Mutations in a minibinder against a bacterial YdhG-like domain

The binder covers a surface of a bacterial YdhG-like domain-containing protein where a helix, part of a strand and several loops come together. Methionines, aromatic rings and other nonpolar side chains lie there among lysines and exposed backbone groups. Every structure and binding effect described here is computed rather than measured.

Target sequence: MTRASEFRECFHALRDILRPYARDLIVTHDSATNYSLDTKHIMQNKKPLFFAAVQIKKNYVSFHLMPVYVNPDLLCALSDNLKSRMHGKSCFNLQSHDKVLAAELAELVQAAYADYQRSGYA

Starting minibinder, 69 residues: MSEIARELLRFAHALYGPILEQAVRNLLKSGDRREDLREFYRFLKRDYGEGLEEVFRRLRELIERVAAE

The predicted pose of the binder on its target:
Amino acid sequence: MTRASEFRECFHALRDILRPYARDLIVTHDSATNYSLDTKHIMQNKKPLFFAAVQIKKNYVSFHLMPVYVNPDLLCALSDNLKSRMHGKSCFNLQSHDKVLAAELAELVQAAYADYQRSGYA
Amino acid sequence: MSEIARELLRFAHALYGPILEQAVRNLLKSGDRREDLREFYRFLKRDYGEGLEEVFRRLRELIERVAAE
Repeated sequence: MTRASEFRECFHALRDILRPYARDLIVTHDSATNYSLDTKHIMQNKKPLFFAAVQIKKNYVSFHLMPVYVNPDLLCALSDNLKSRMHGKSCFNLQSHDKVLAAELAELVQAAYADYQRSGYA
Repeated sequence: MSEIARELLRFAHALYGPILEQAVRNLLKSGDRREDLREFYRFLKRDYGEGLEEVFRRLRELIERVAAE
């Protein structure tokens, strides 16, 4: 499997984690290389509050999750394997599809969305 | 907390309200504060920077001053 093919497979798997939330959120990007969701909450600068995105980059597929910046406690149960893929405080960089990591990310996304709902942002 | 860090918090609040202010507060407590603030800047600029170049220039200046402390 080529590097580009691995990134596409990984991107599709991670995008599929986010797609169910499009029912209640705003899809701001939906291309072969970028899938992004905002909430309907409008911040003081008139921009919608970002929720999550997955993007193909030069060297990895990046998964971004804004609620983690606001509530780092969401990471308390993170596996060492997924933690080793973190860049900064809320980005996960992957190079290939991994069903176990994708399932763990799906659980984290669900908890992050619930946290936004409890805080009134979603 | 330093005066520059307080200025960064006020700027974050004025720009995006309490949610971005809280994110900055969490990052100021980080053990790797310098790198975490820089990555947060890059994240915000990518998603929110279009059309707000002067605002993001000022945000970068504040973050770099805090990172230099």

At the start, binder L15, Y16 and G17, at the end of helix 1 and just beyond, meet the target loop from M43 to N45. Helix 2 sets I19 against target L49, V70, Y116 and Y121. Binder A23, L27, F40 and F43 gather around target Y69, and binder D36 forms a salt bridge with target K89. Each round mutates the incumbent, the best binder so far, and is judged against it.

Round 1. If I19->T is tested, it is predicted to come out behind the incumbent. The isoleucine in helix 2 rests against target L49, V70, Y116 and Y121, whereas the threonine variant cannot be placed reliably. A hydroxyl is probably a poor match for this largely nonpolar patch.

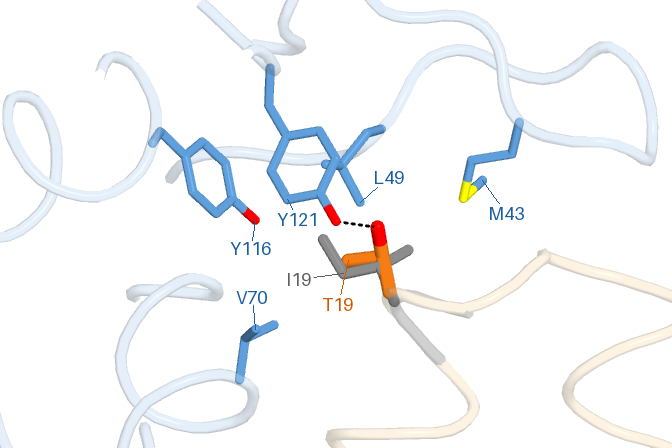
I19->T, with the old side chain in gray, the new one in orange, and target M43, L49, V70, Y116 and Y121 in blue. Only one of the repeated predictions is pictured each time, with dashes for its possible hydrogen bonds; some don't hold up in repeat predictions, and the text doesn't count them.

Round 2. Once G17->L is introduced, the modelled interaction weakens sharply. This glycine follows helix 1 and hydrogen bonds through its backbone to target Q44. With leucine, no dependable binding arrangement emerges. The turn may need a backbone shape, or a close approach, that is easiest without a side chain.

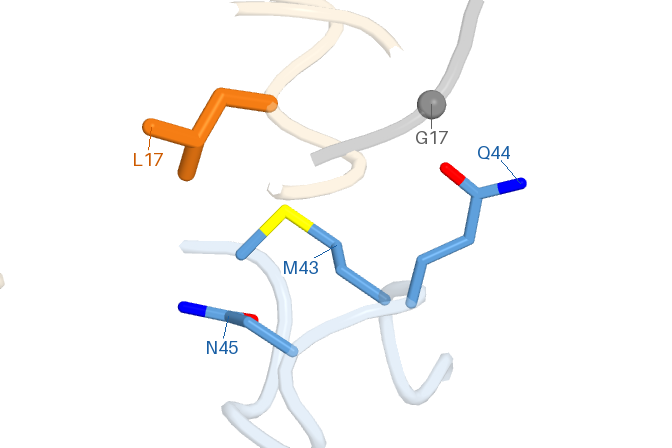
G17->L, laid onto the incumbent's pose, with target M43, Q44 and N45.

Round 3. Taken as a pair, H13->T + S30->E appears to strongly disfavor predicted binding. Binder H13 in helix 1 only grazes target Q44, as loop residue S30 does target K89, and the variant's placement is uncertain. Such faint contacts do not explain the loss, and neither mutation can be singled out.

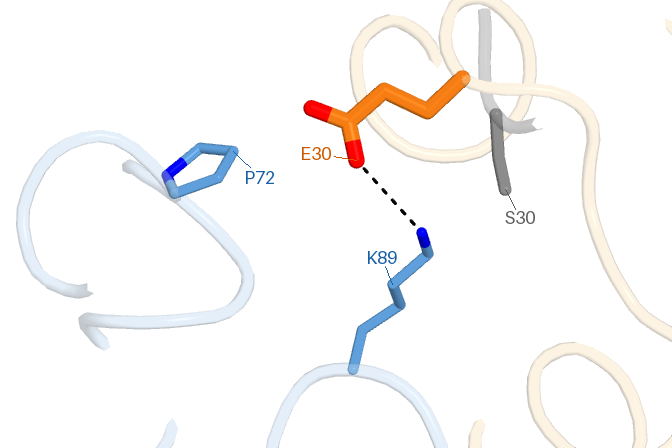
S30->E with target P72 and K89.

Round 4. The mutation is N26->F, and the result is expected to be a looser binder than the incumbent. From helix 2, the asparagine hydrogen bonds to the backbone of target Y69 and V70 and lies against P72. A phenyl ring cannot make those bonds, which may be why the variant finds no convincing position.

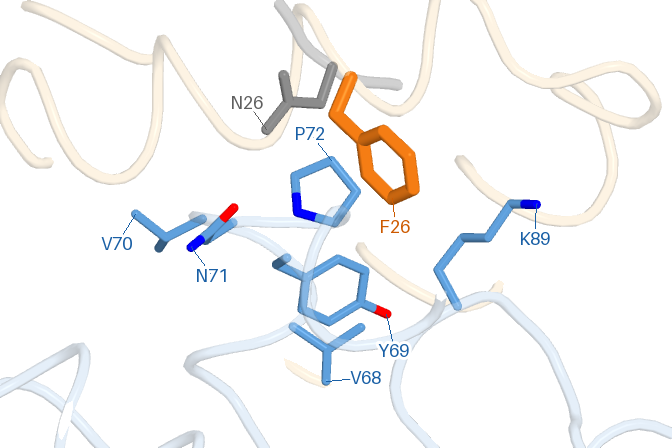
N26->F with target Y69, V70, P72 and their neighbors.

Round 5. If G17->D is tested, it is predicted to fall far behind the incumbent. The glycine's backbone bond to target Q44 gives way to a poorly defined complex. Since a charged residue fares as badly as leucine, the likely problem is having a side chain in this turn at all.

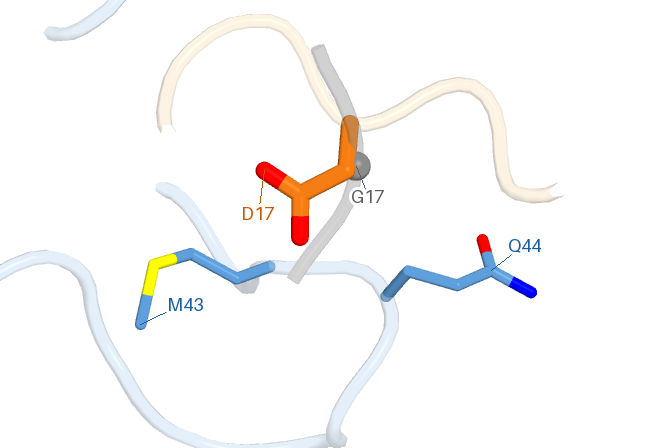
G17->D with target M43 and Q44.

Round 6. Once A23->F is introduced, the computed interaction becomes much weaker. The alanine's methyl group on helix 2 sits directly against target Y69, and the variant has no trustworthy placement. With other binder residues already surrounding that tyrosine, there is probably no room for another ring.

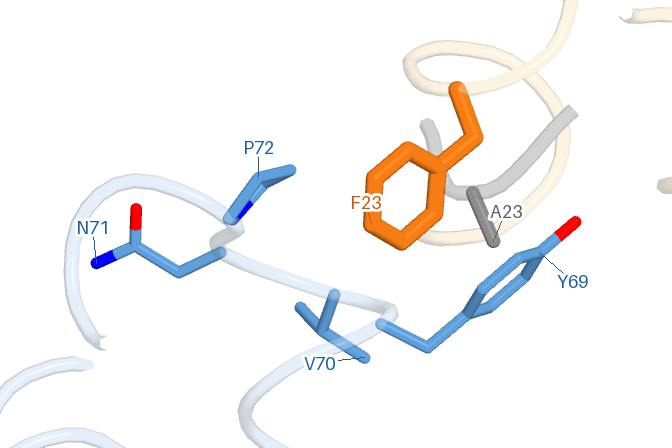
A23->F with target Y69, V70, N71 and P72.

Round 7. Taken on its own, E50->Q appears about neutral for predicted binding. This binder loop residue only brushes target K47, before and after, so its negative charge seems to contribute little. The starting design remains the incumbent.

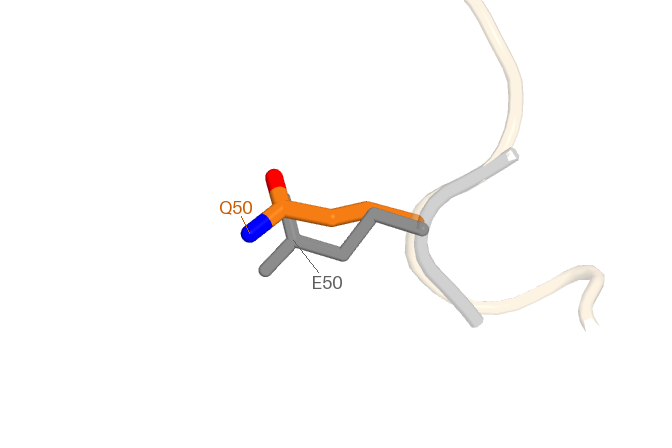
E50->Q, with no target residue near enough to draw.

Round 8. The mutation is I19->P, and the result is predicted to bind more tightly than the incumbent. Proline keeps target L49 and Y121 but gives up V70 and Y116, while binder L20 now reaches target M66 and binder Q22 reaches target V70. Proline is nonpolar and suits the first turn of a helix, and its compact ring may let these neighbors settle closer. P19 is carried forward.

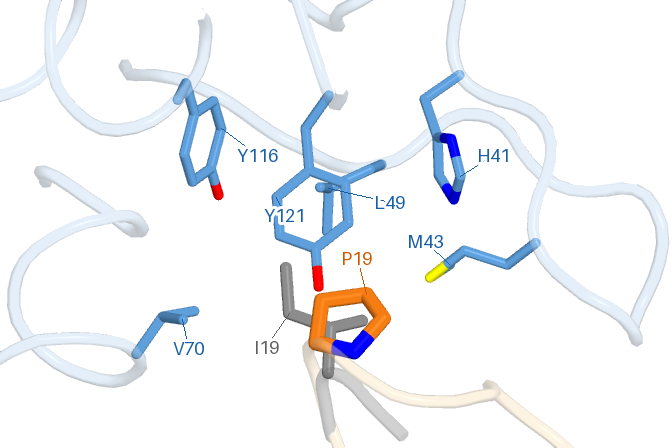
I19->P with target H41, M43, L49, V70, Y116 and Y121.

Round 9. If L20->W is tested, it is expected to trail the incumbent. Leucine on helix 2 touches target M43 and M66, while tryptophan retains only M43. The bulky, rigid indole probably fits less well among these methionines than an aliphatic side chain does.

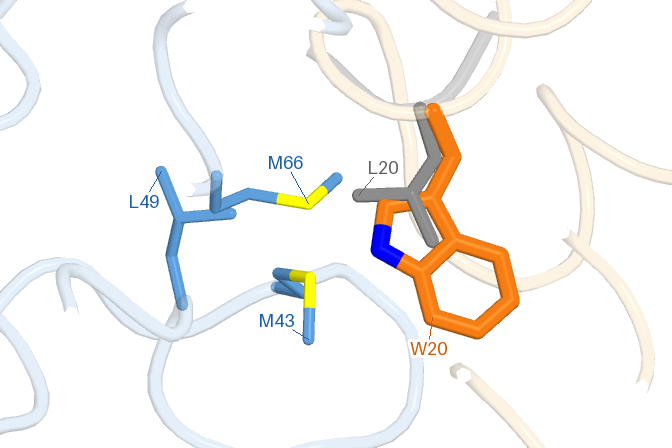
L20->W with target M43, L49 and M66.

Round 10. Once G17->T + F43->V is introduced, the predicted interaction weakens. Binder F43 on helix 3 spans target F50, H64, M66 and Y69, of which valine reaches only Y69. The binder shifts: T17 lies against target M43 and N45 in place of the glycine's bond to Q44, and binder P18 picks up target M43, L49 and V70. Binder L15 and Y16 lose their hold on the target loop. Either mutation, or both, could be responsible.

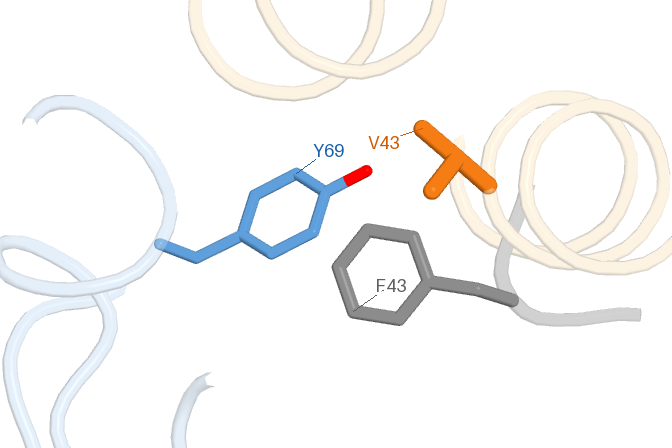
F43->V with target Y69, the old binder laid onto the new pose.

Round 11. Taken on its own, P19->Y appears to disfavor modelled binding heavily. Tyrosine adds target V70 and Y116 to proline's L49 and Y121, but binder L20 loses target M66. The large ring may prop helix 2 away from the surface. Isoleucine touches the same residues as tyrosine and also ranks below proline, so a wider reach here seems to be no advantage.

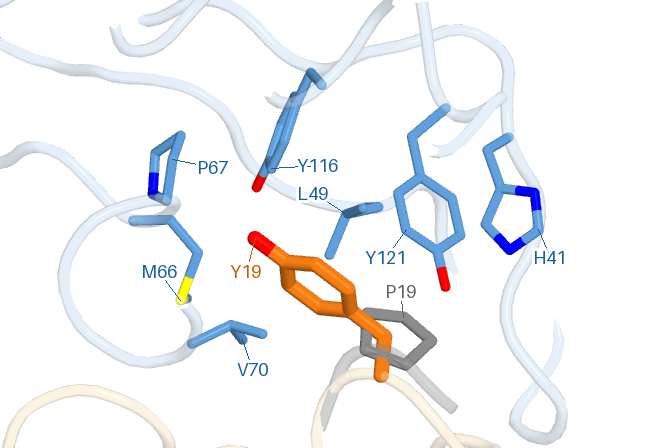
P19->Y with target L49, M66, V70, Y116, Y121 and nearby residues.

Round 12. The pair is Y16->W + G17->Q, and the result is predicted to be a far looser binder than the incumbent. Binder Y16 rests on target M43 and N45 and G17 bonds to target Q44, but the variant's contacts cannot be assigned with confidence. The loss agrees with the other replacements of G17, leaving tryptophan's own effect unknown.

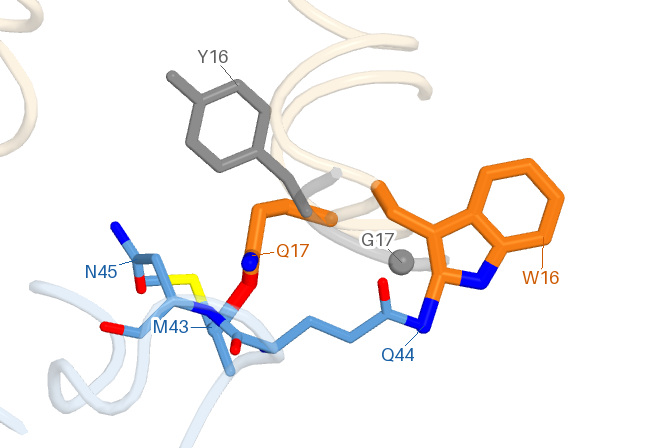
Y16->W + G17->Q with target M43, Q44 and N45.

Round 13. If F40->V is tested, it is expected to finish far behind the incumbent. The phenylalanine on helix 3 leans on target Y69, and with valine no clear binding mode remains. The short, branched side chain probably leaves a gap in the cluster around that tyrosine, and it is also less suited to a helix.

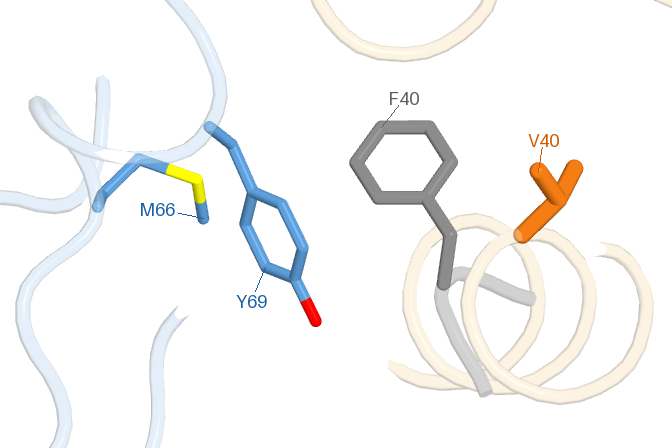
F40->V with target M66 and Y69.

Round 14. Once Y16->F is introduced, the computed interaction strengthens greatly. The ring on helix 1 stays against target M43 and no longer touches N45. Only a hydroxyl is removed, which may spare the cost of shielding a polar group from water beside the methionine, though the contacts alone do not account for so large a gain. F16 joins P19 in the incumbent.

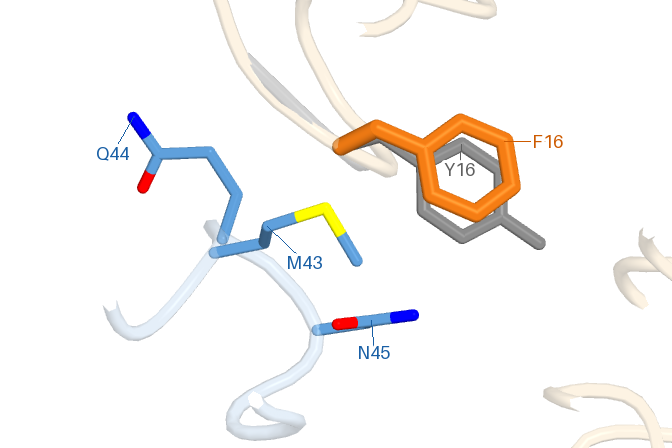
Y16->F with target M43, Q44 and N45.

Round 15. Taken together, H13->V + Q22->N appears to reduce predicted binding steeply. Binder position 13 still only skims target Q44. On helix 2, Q22 rests on target V70, whereas the shorter asparagine hardly reaches V70 or Y69. Binder N26 also loses its bond to the V70 backbone, and binder L20 loses target M43. New contacts from binder E39, R46 and L52 to target H87, H64 and K47, respectively, do not make up the difference. A loosened helix 2 is plausible, but H13 also changes in round 3, and neither mutation is isolated.

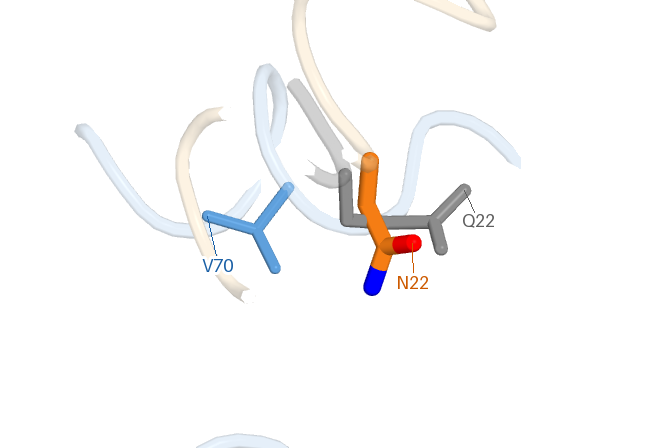
Q22->N with target V70.

Round 16. The mutation is A67->I, and the result is expected to bind about as tightly as the incumbent. Neither side chain at this helix 4 position makes lasting contact with the target, which fits the lack of effect. A67 stays.

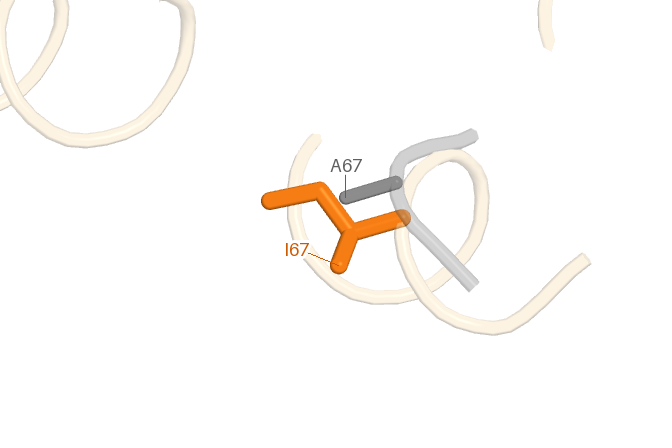
A67->I, with no target residue within drawing range.

Round 17. If L15->N + L20->I is tested, it is predicted to come out ahead of the incumbent. Binder N15 in helix 1 keeps leucine's backbone-to-backbone hydrogen bond with target N45 and adds another backbone-mediated bond to that residue. Binder I20 keeps target M43 but lets go of L49 and M66. Meanwhile, binder F40 gains target M66, and binder L52 gains target N45 and K47. The benefit may come from better polar pairing with the loop, from the rearranged packing, or from both. The two mutations are carried forward together.

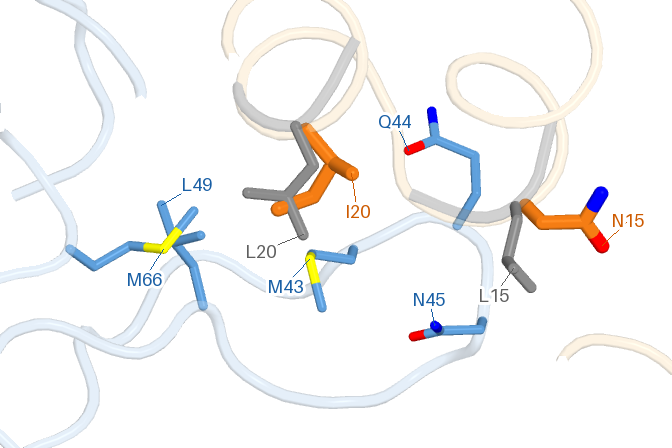
L15->N + L20->I with target M43, Q44, N45, L49 and M66.

Round 18. Once Y48->L is introduced, the modelled interaction persists at about the same strength. Leucine on helix 3 still touches target M43 and K47 but lacks tyrosine's hydrogen bonds to the backbone of target P48 and F50. Binder D47 now touches target F50 and approaches the like-charged target D38, while binder F43 loses target Y69. Nonpolar contact may matter more here than the hydroxyl, or the changes may cancel. Y48 is retained.

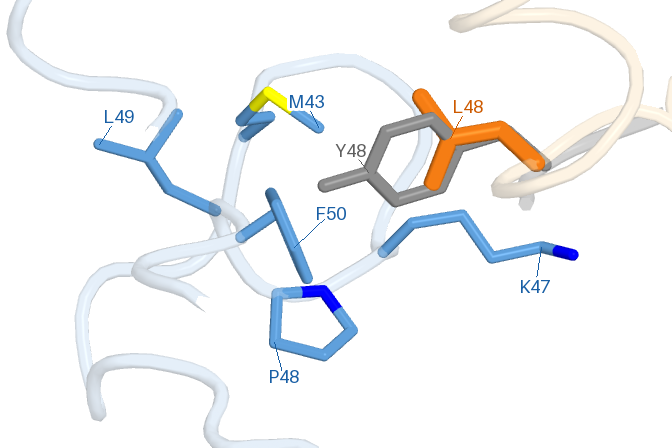
Y48->L with target M43, K47, P48, L49 and F50.

The best design overall is the incumbent from round 17, carrying L15->N + Y16->F + I19->P + L20->I. Its predicted binding is far better than the start's, and its interface is modelled with confidence.

Final sequence: MSEIARELLRFAHANFGPPIEQAVRNLLKSGDRREDLREFYRFLKRDYGEGLEEVFRRLRELIERVAAE

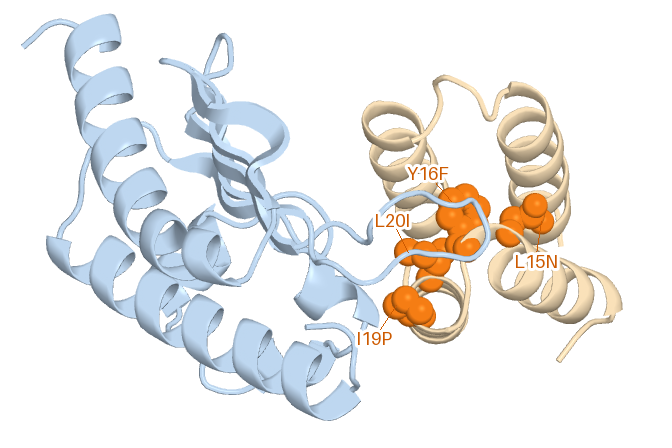
The whole final complex, with the target in pale blue, the binder in pale orange and the side chains that differ from the start as orange spheres.

The predictions favor a binder that encloses target Y69 and M66 with large nonpolar rings at positions 40 and 43 and a small alanine at 23, though the evidence for F43 comes from its contacts and a paired mutation. Alongside, they favor asparagine at binder 26 to bond with the backbone of target Y69 and V70. Binder Q22 on target V70, and binder L27 and D36 on target K89, complete this side but are never varied alone.

Against the target loop from M43 to N45, the predictions favor phenylalanine at binder 16, glycine at 17, and the combination of N15 with I20. Target L49 and Y121 are best met by a compact proline at binder 19. Binder 48 accepts tyrosine or leucine, and positions 50 and 67 tolerate the changes tried. The predictions argue against a side chain at 17, threonine at 19, a small residue at 40, and bulky aromatic rings at 19, 20, 23 or 26.